# Designing a minibinder against a phasin domain-containing protein

The target is a phasin domain-containing protein from Alphaproteobacteria.

Target sequence: MIKNFEDMQKLGQTNVDTAMKLFGEWNKSWQVIAAEMSDYTKRSFEESTATLEKLMSSKSVEQAVEIQTSYAKRAYDDYMQQVSKIGGLYASMAKDAYKPVEKILQKGA

Starting binder: DDDDDDDDIREVLDAFRAYQLAFERDGPLGSAPARRRVVRTIRRVARRKGREETAEFAISFAELAASP

All structures and binding outcomes here are computed predictions, not measurements.

## Mutant 1: Q20I/V45L/F57N/F61Y

In the starting binder, our first template, Gln20 touches target Phe45 and hydrogen-bonds to Ser48, while Val45 meets target Met56. Binder Phe57 covers target Val61, Ala64, Val65 and Gln68, and binder Phe61 lies against target Ser48, Thr51, Leu52, Leu55 and Tyr71.

Predicted binding deteriorates sharply, leaving no reliable pose. Both phenylalanine substitutions bring polar groups to largely greasy surfaces, a plausible cost, though the other changes may contribute.

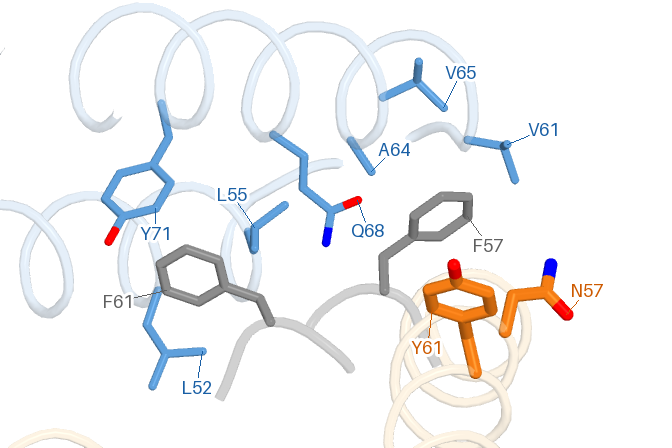
F61Y and F57N overlaid on the template's pose near target Leu52, Leu55, Val61 and Tyr71, with old side chains gray, new ones orange and target residues blue. These views use one predicted model apiece and draw its polar contacts as dashes; the text goes by what most predictions agree on, which may be fewer bonds.

## Mutant 2: L13H/R51N/E53V/F61Y

Binder Leu13 rests on target Leu52 and Glu53, and binder Glu53 on target Val61. Binder Arg51 hydrogen-bonds to the target's Met56 backbone and sits beside its similarly charged Lys59. Phe61 again becomes tyrosine.

Modelled binding comes out far weaker than for the template, with no dependable placement. Removing the charge repulsion may not repay a lost hydrogen bond and two more polar side chains near target Leu52.

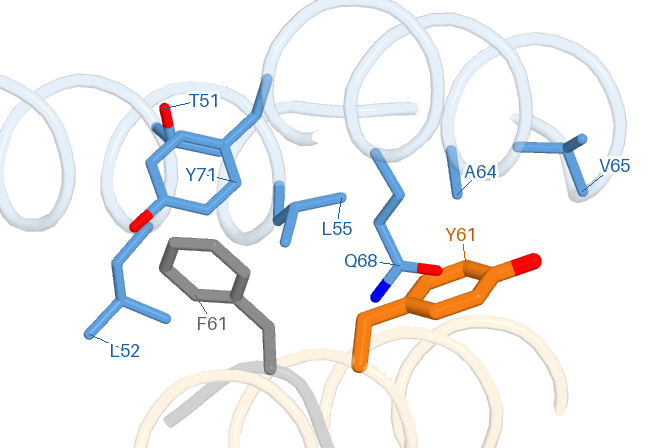
F61Y overlaid on the template's pose, with target Thr51, Leu52, Leu55 and Tyr71.

## Mutant 3: F16M/F57W/A58N/F61Y

Binder Phe16 lies across target Ser48, Thr49 and Leu52, and binder Ala58 grazes target Leu52, Leu55 and Met56. The binder's Phe57 and Phe61 also change.

Predicted binding suffers badly, and the complex is uncertain. Asparagine may be too large and polar for Ala58's hydrophobic surroundings. F61Y is common to all three mutants so far, making its hydroxyl a suspect, but it never appears alone.

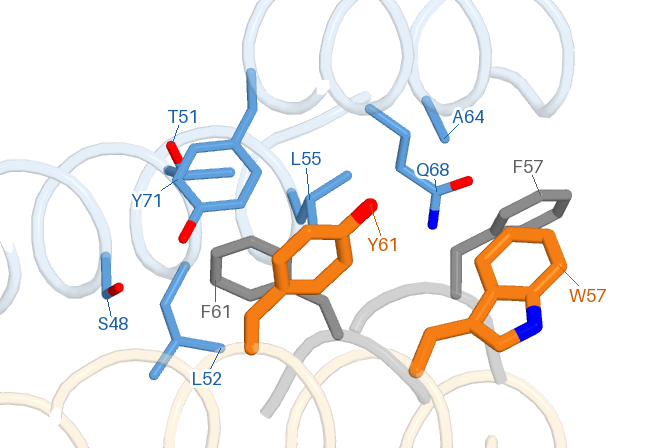
F61Y and F57W beside target Leu52, Leu55, Gln68 and Tyr71.

## Mutant 4: F16L/A46I/K49I

Binder Phe16, over target Ser48, Thr49 and Leu52, becomes leucine. Binder Ala46 has no lasting target contact, and Lys49 only brushes target Met56.

This variant is expected to engage the target much less strongly than the template does, and it has no convincing pose. Phe16 is the only substantial contact altered, suggesting that leucine cannot replace its broad ring. The two branched isoleucines could also strain the binder's second helix.

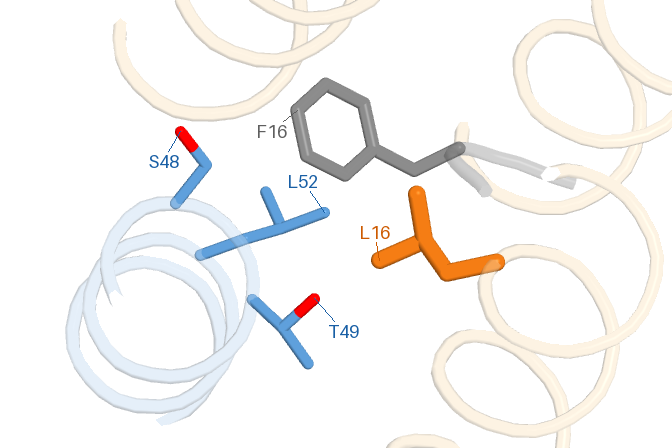
F16L next to target Ser48, Thr49 and Leu52.

## Mutant 5: F16L/E53R/F57M

F16L returns, joined by a charge reversal at binder Glu53 and a methionine for Phe57. Both of those positions touch target Val61.

Computed binding deteriorates steeply, with no trustworthy arrangement of the chains. A second loss with F16L strengthens the case for the ring, without clearing the other substitutions.

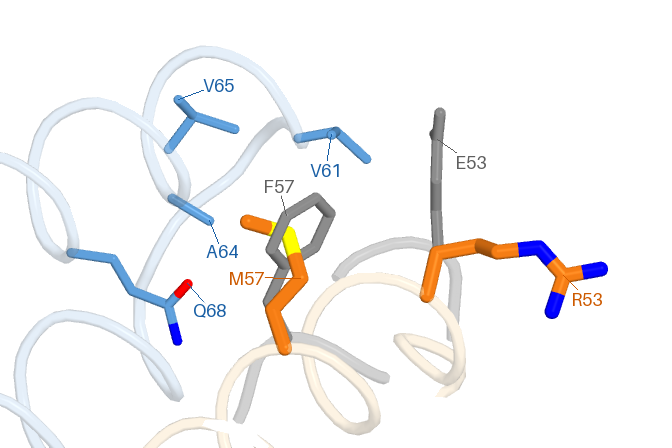
F57M and E53R near target Val61, Ala64, Val65 and Gln68.

## Mutant 6: Q20Y/K49R/F57I

Binder Gln20 contacts target Phe45 and Ser48, and binder Lys49 just reaches target Met56. Binder Phe57 spans target Val61, Ala64, Val65 and Gln68, with a backbone hydrogen bond to the last.

Predicted binding comes out stronger than for the template, so this mutant takes its place. Tyr20 gives up the Ser48 hydrogen bond but sits against target Phe45, which binder Phe16 now reaches and binder Pro68 leaves. Arg49 hydrogen-bonds to the target's Met56 backbone. Ile57 keeps only target Val61 and Ala64, and binder Thr54 picks up Ala64 too.

The aromatic cluster and arginine's longer reach could both help. Evidently position 57 can do without a ring.

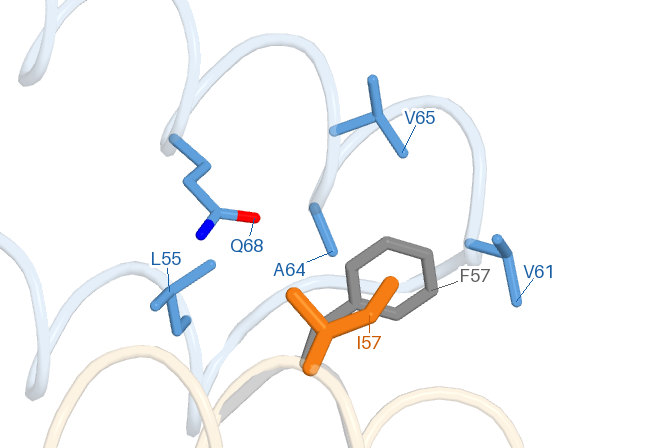
F57I with target Val61, Ala64, Val65 and Gln68.

## Mutant 7: L29E/R48K/E56D

Binder Leu29 and Arg48 lie in the second helix and Glu56 in the third. None has a steady contact with the target.

Predicted binding is essentially unaffected, and the template stays. The new residues also remain off the interface, which probably explains the tolerance. Elsewhere, binder Arg51 again comes close to the positive charge of target Lys59.

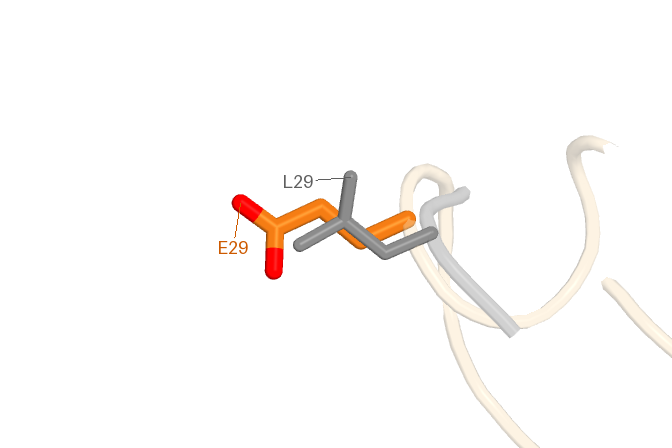
L29E, with no target residue near enough to draw.

## Mutant 8: V12F/Y20S/T54N

Binder Val12 sits against target Leu52 and Met56, and binder Tyr20 against target Phe45. Binder Thr54 touches target Ser60, Val61 and Ala64.

The variant is predicted to engage the target far less strongly than the template does, without settling into a clear pose. Phenylalanine may crowd valine's space, serine removes an aromatic surface, and asparagine offers little to nonpolar neighbours.

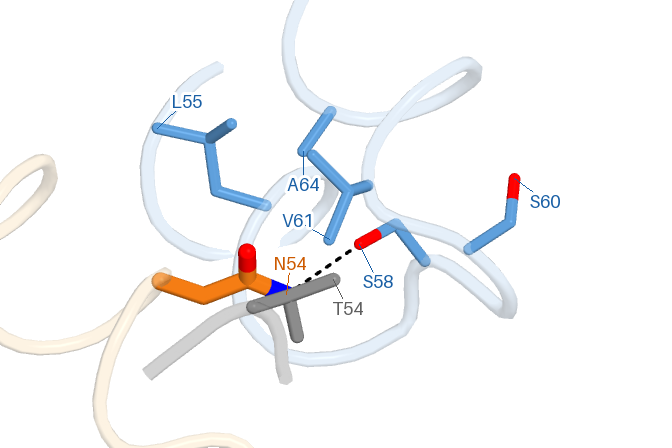
T54N among target Leu55, Ser60, Val61 and Ala64.

## Mutant 9: D1S/D6R/E24L/T54I

Binder Asp1 and Asp6 make no persistent target contacts, while Glu24 skims target Thr41. Thr54, beside target Ser60, Val61 and Ala64, now becomes isoleucine.

Modelled binding improves, and this becomes the template. Leu24 settles onto target Thr41, and Ile54 meets target Met56 and Val61. Ser1 and Arg6 stay clear of the target. Added hydrophobic contact is the likeliest explanation: isoleucine keeps threonine's branched shape but replaces its hydroxyl with hydrocarbon. Its share cannot be separated from that of Leu24 or the charge changes.

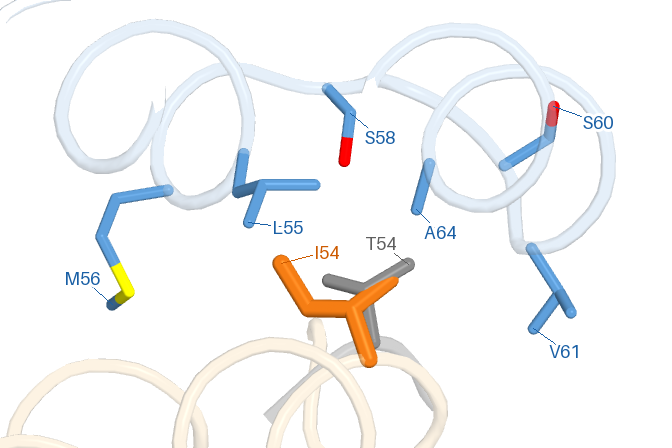
T54I among target Leu55, Met56, Val61 and Ala64.

## Mutant 10: Y20L/R51Y/I57R

In this template, binder Tyr20 both leans on target Phe45 and hydrogen-bonds to its backbone. Binder Arg51 touches target Lys59, and binder Ile57 touches target Ala64.

Expected binding comes out much weaker than for the template, and no firm pose emerges. Leucine offers neither tyrosine's ring nor its hydroxyl, and Arg57 brings a charge to a nonpolar contact. Either could obscure whatever Tyr51 does.

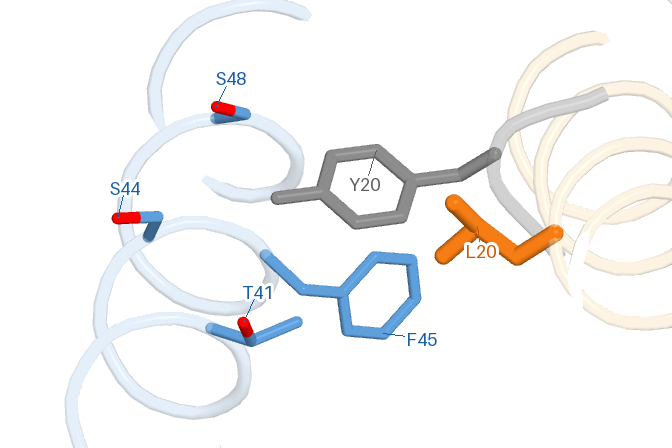
Y20L overlaid on the template's pose, near target Ser44, Phe45 and Ser48.

## Mutant 11: Y20G/I57E/A65S

Binder Tyr20 and Ile57, on target Phe45 and Ala64 respectively, change along with Ala65, which lightly touches target Ser48 and Tyr71.

Predicted binding suffers heavily, and the binder's position is unresolved. Glycine removes the side chain and tends to loosen a helix. Glutamate at 57, like arginine, may be too polar for this patch.

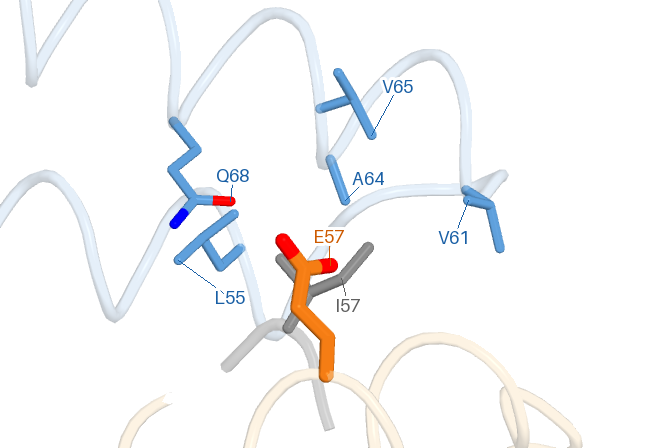
I57E overlaid on the template's pose, near target Val61, Ala64 and Gln68.

## Mutant 12: F16P/R49Y/F61L

Binder Phe16 and Phe61 both bear on target Ser48 and Leu52, while binder Arg49 hydrogen-bonds to the target's Met56 backbone.

In the prediction, this variant engages the target far less strongly than the template does and lacks a credible pose. Proline probably disrupts the first helix, so the result says little about Tyr49 or the smaller Leu61.

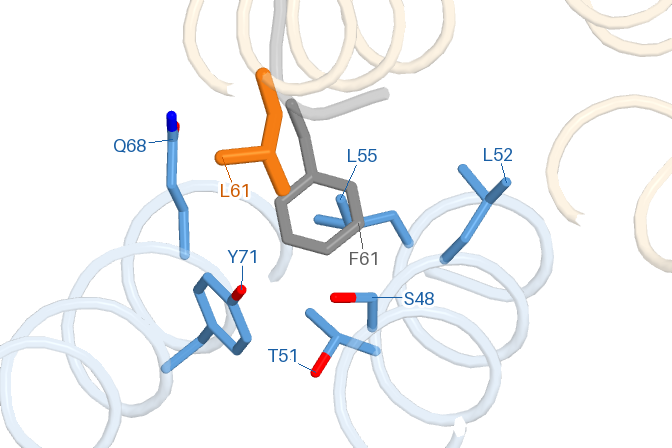
F61L overlaid on the template's pose, with target Ser48, Leu52, Leu55 and Tyr71.

## Mutant 13: I9Q/F16H/Y20F

Binder Ile9 grazes target Glu53, Met56 and Ser57. Binder Phe16 and Tyr20 share target Phe45, with Phe16 extending to Ser48, Thr49 and Leu52.

Computed binding deteriorates greatly, with no well-defined complex. Both positions keep a ring, so aromaticity alone may not suffice: histidine is smaller and more polar, and Phe20 cannot make tyrosine's hydrogen bond. Gln9 might contribute too.

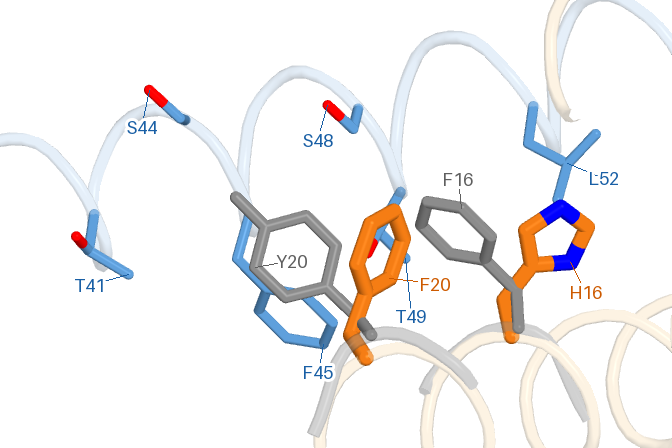
F16H and Y20F overlaid on the template's pose, facing target Phe45, Ser48, Thr49 and Leu52.

## Mutant 14: L13H/F16M/Y20F/R49L

Binder Leu13, Phe16 and Tyr20 line one face of the first helix, covering the target from Phe45 to Glu53. Binder Arg49 bonds to the backbone of target Met56.

Predicted binding comes out far weaker than for the template, and the pose is unreliable. The substitutions remove hydrogen-bonding groups at 20 and 49 and probably weaken the packing around target Leu52.

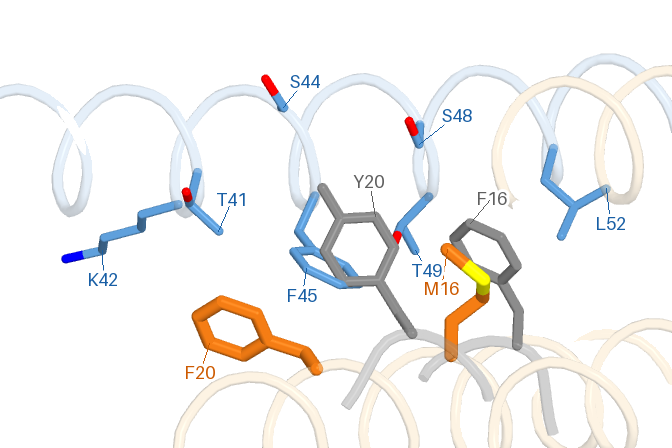
F16M and Y20F opposite target Phe45, Ser48, Thr49 and Leu52.

## Mutant 15: F23V/L29E/R51F

Binder Phe23 and Leu29 have no regular target contact. Arg51, in the loop before the binder's third helix, rests against target Lys59.

Predicted binding improves, making this the new template. Phe51 spreads over target Ser58, Lys59, Ser60 and Val61, and binder Ile54 gains target Leu55. Val23 and Glu29 remain off the interface.

R51F is the likeliest contributor, since it replaces a positive charge beside lysine with a broad nonpolar surface. Losing the charge is no guarantee, however: asparagine and tyrosine here both appeared in much weaker predictions, alongside other substitutions.

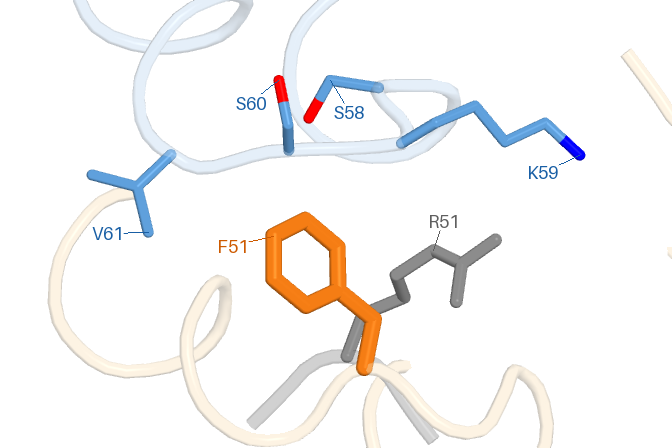
R51F beside target Ser58, Lys59, Ser60 and Val61.

## Mutant 16: R17N/A46E/I54E/A58S

Binder Arg17 lies against target Phe45, and binder Ile54 against target Leu55. Binder Ala46 and Ala58 both brush target Met56, with Ala58 also near Leu52 and Leu55.

This variant is modelled to engage the target much less strongly than the template does, with no secure pose. Two glutamates and a serine around target Leu55 and Met56 would likely be costly to bury, and Asn17 may fall short of Phe45.

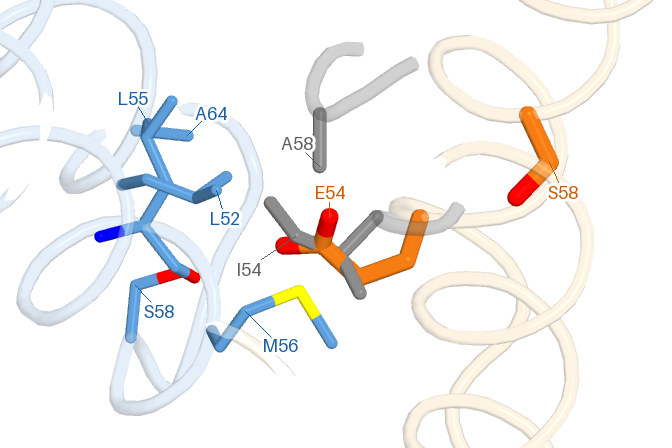
I54E and A58S overlaid on the template's pose, near target Leu52, Leu55 and Met56.

## What the predictions favor

The best design is mutant 15, carrying Q20Y/K49R/F57I, D1S/D6R/E24L/T54I and F23V/L29E/R51F. It is predicted to bind far better than the starting binder, with a confidently modelled interface.

Final binder: SDDDDRDDIREVLDAFRAYYLAVLRDGPEGSAPARRRVVRTIRRVARRRGFEEIAEIAISFAELAASP

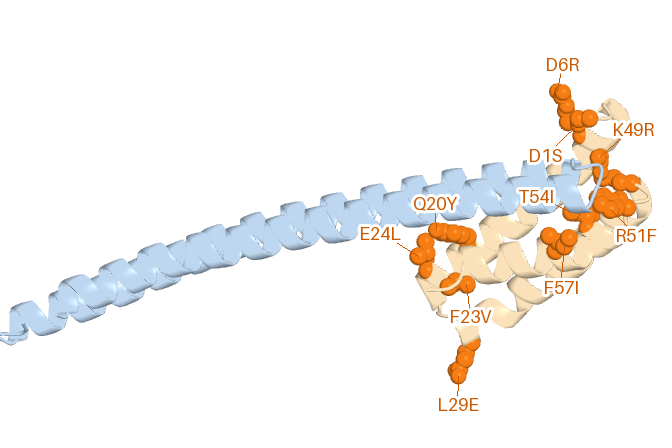
The final complex, with the target pale blue, the binder pale orange and side chains that differ from the start as orange spheres.

The predictions favor a mostly hydrophobic face laid along the target from Thr41 to Tyr71. Binder Phe16 and Phe61 flank target Leu52, and every mutant replacing either fares much worse, though always with other substitutions present. Tyr20 and Arg17 join Phe16 at target Phe45, and Leu24 extends the interface to target Thr41.

Aliphatic side chains fill the rest: binder Ile9, Val12, Leu13, Ile42 and Val45 around target Leu52, Glu53 and Met56, Ile54 on target Leu55, and Ile57 on target Ala64. The target's Ser58–Ser60 loop appears to suit phenylalanine at binder position 51, while its Met56 backbone offers a hydrogen bond to binder Arg49.

The predictions argue against polar or charged replacements at binder positions 13, 54, 57 and 58, against disturbing Phe16, Tyr20 or Phe61, and against proline or glycine in the first helix. Positions away from the target, such as 29, 48 and 56, look more forgiving.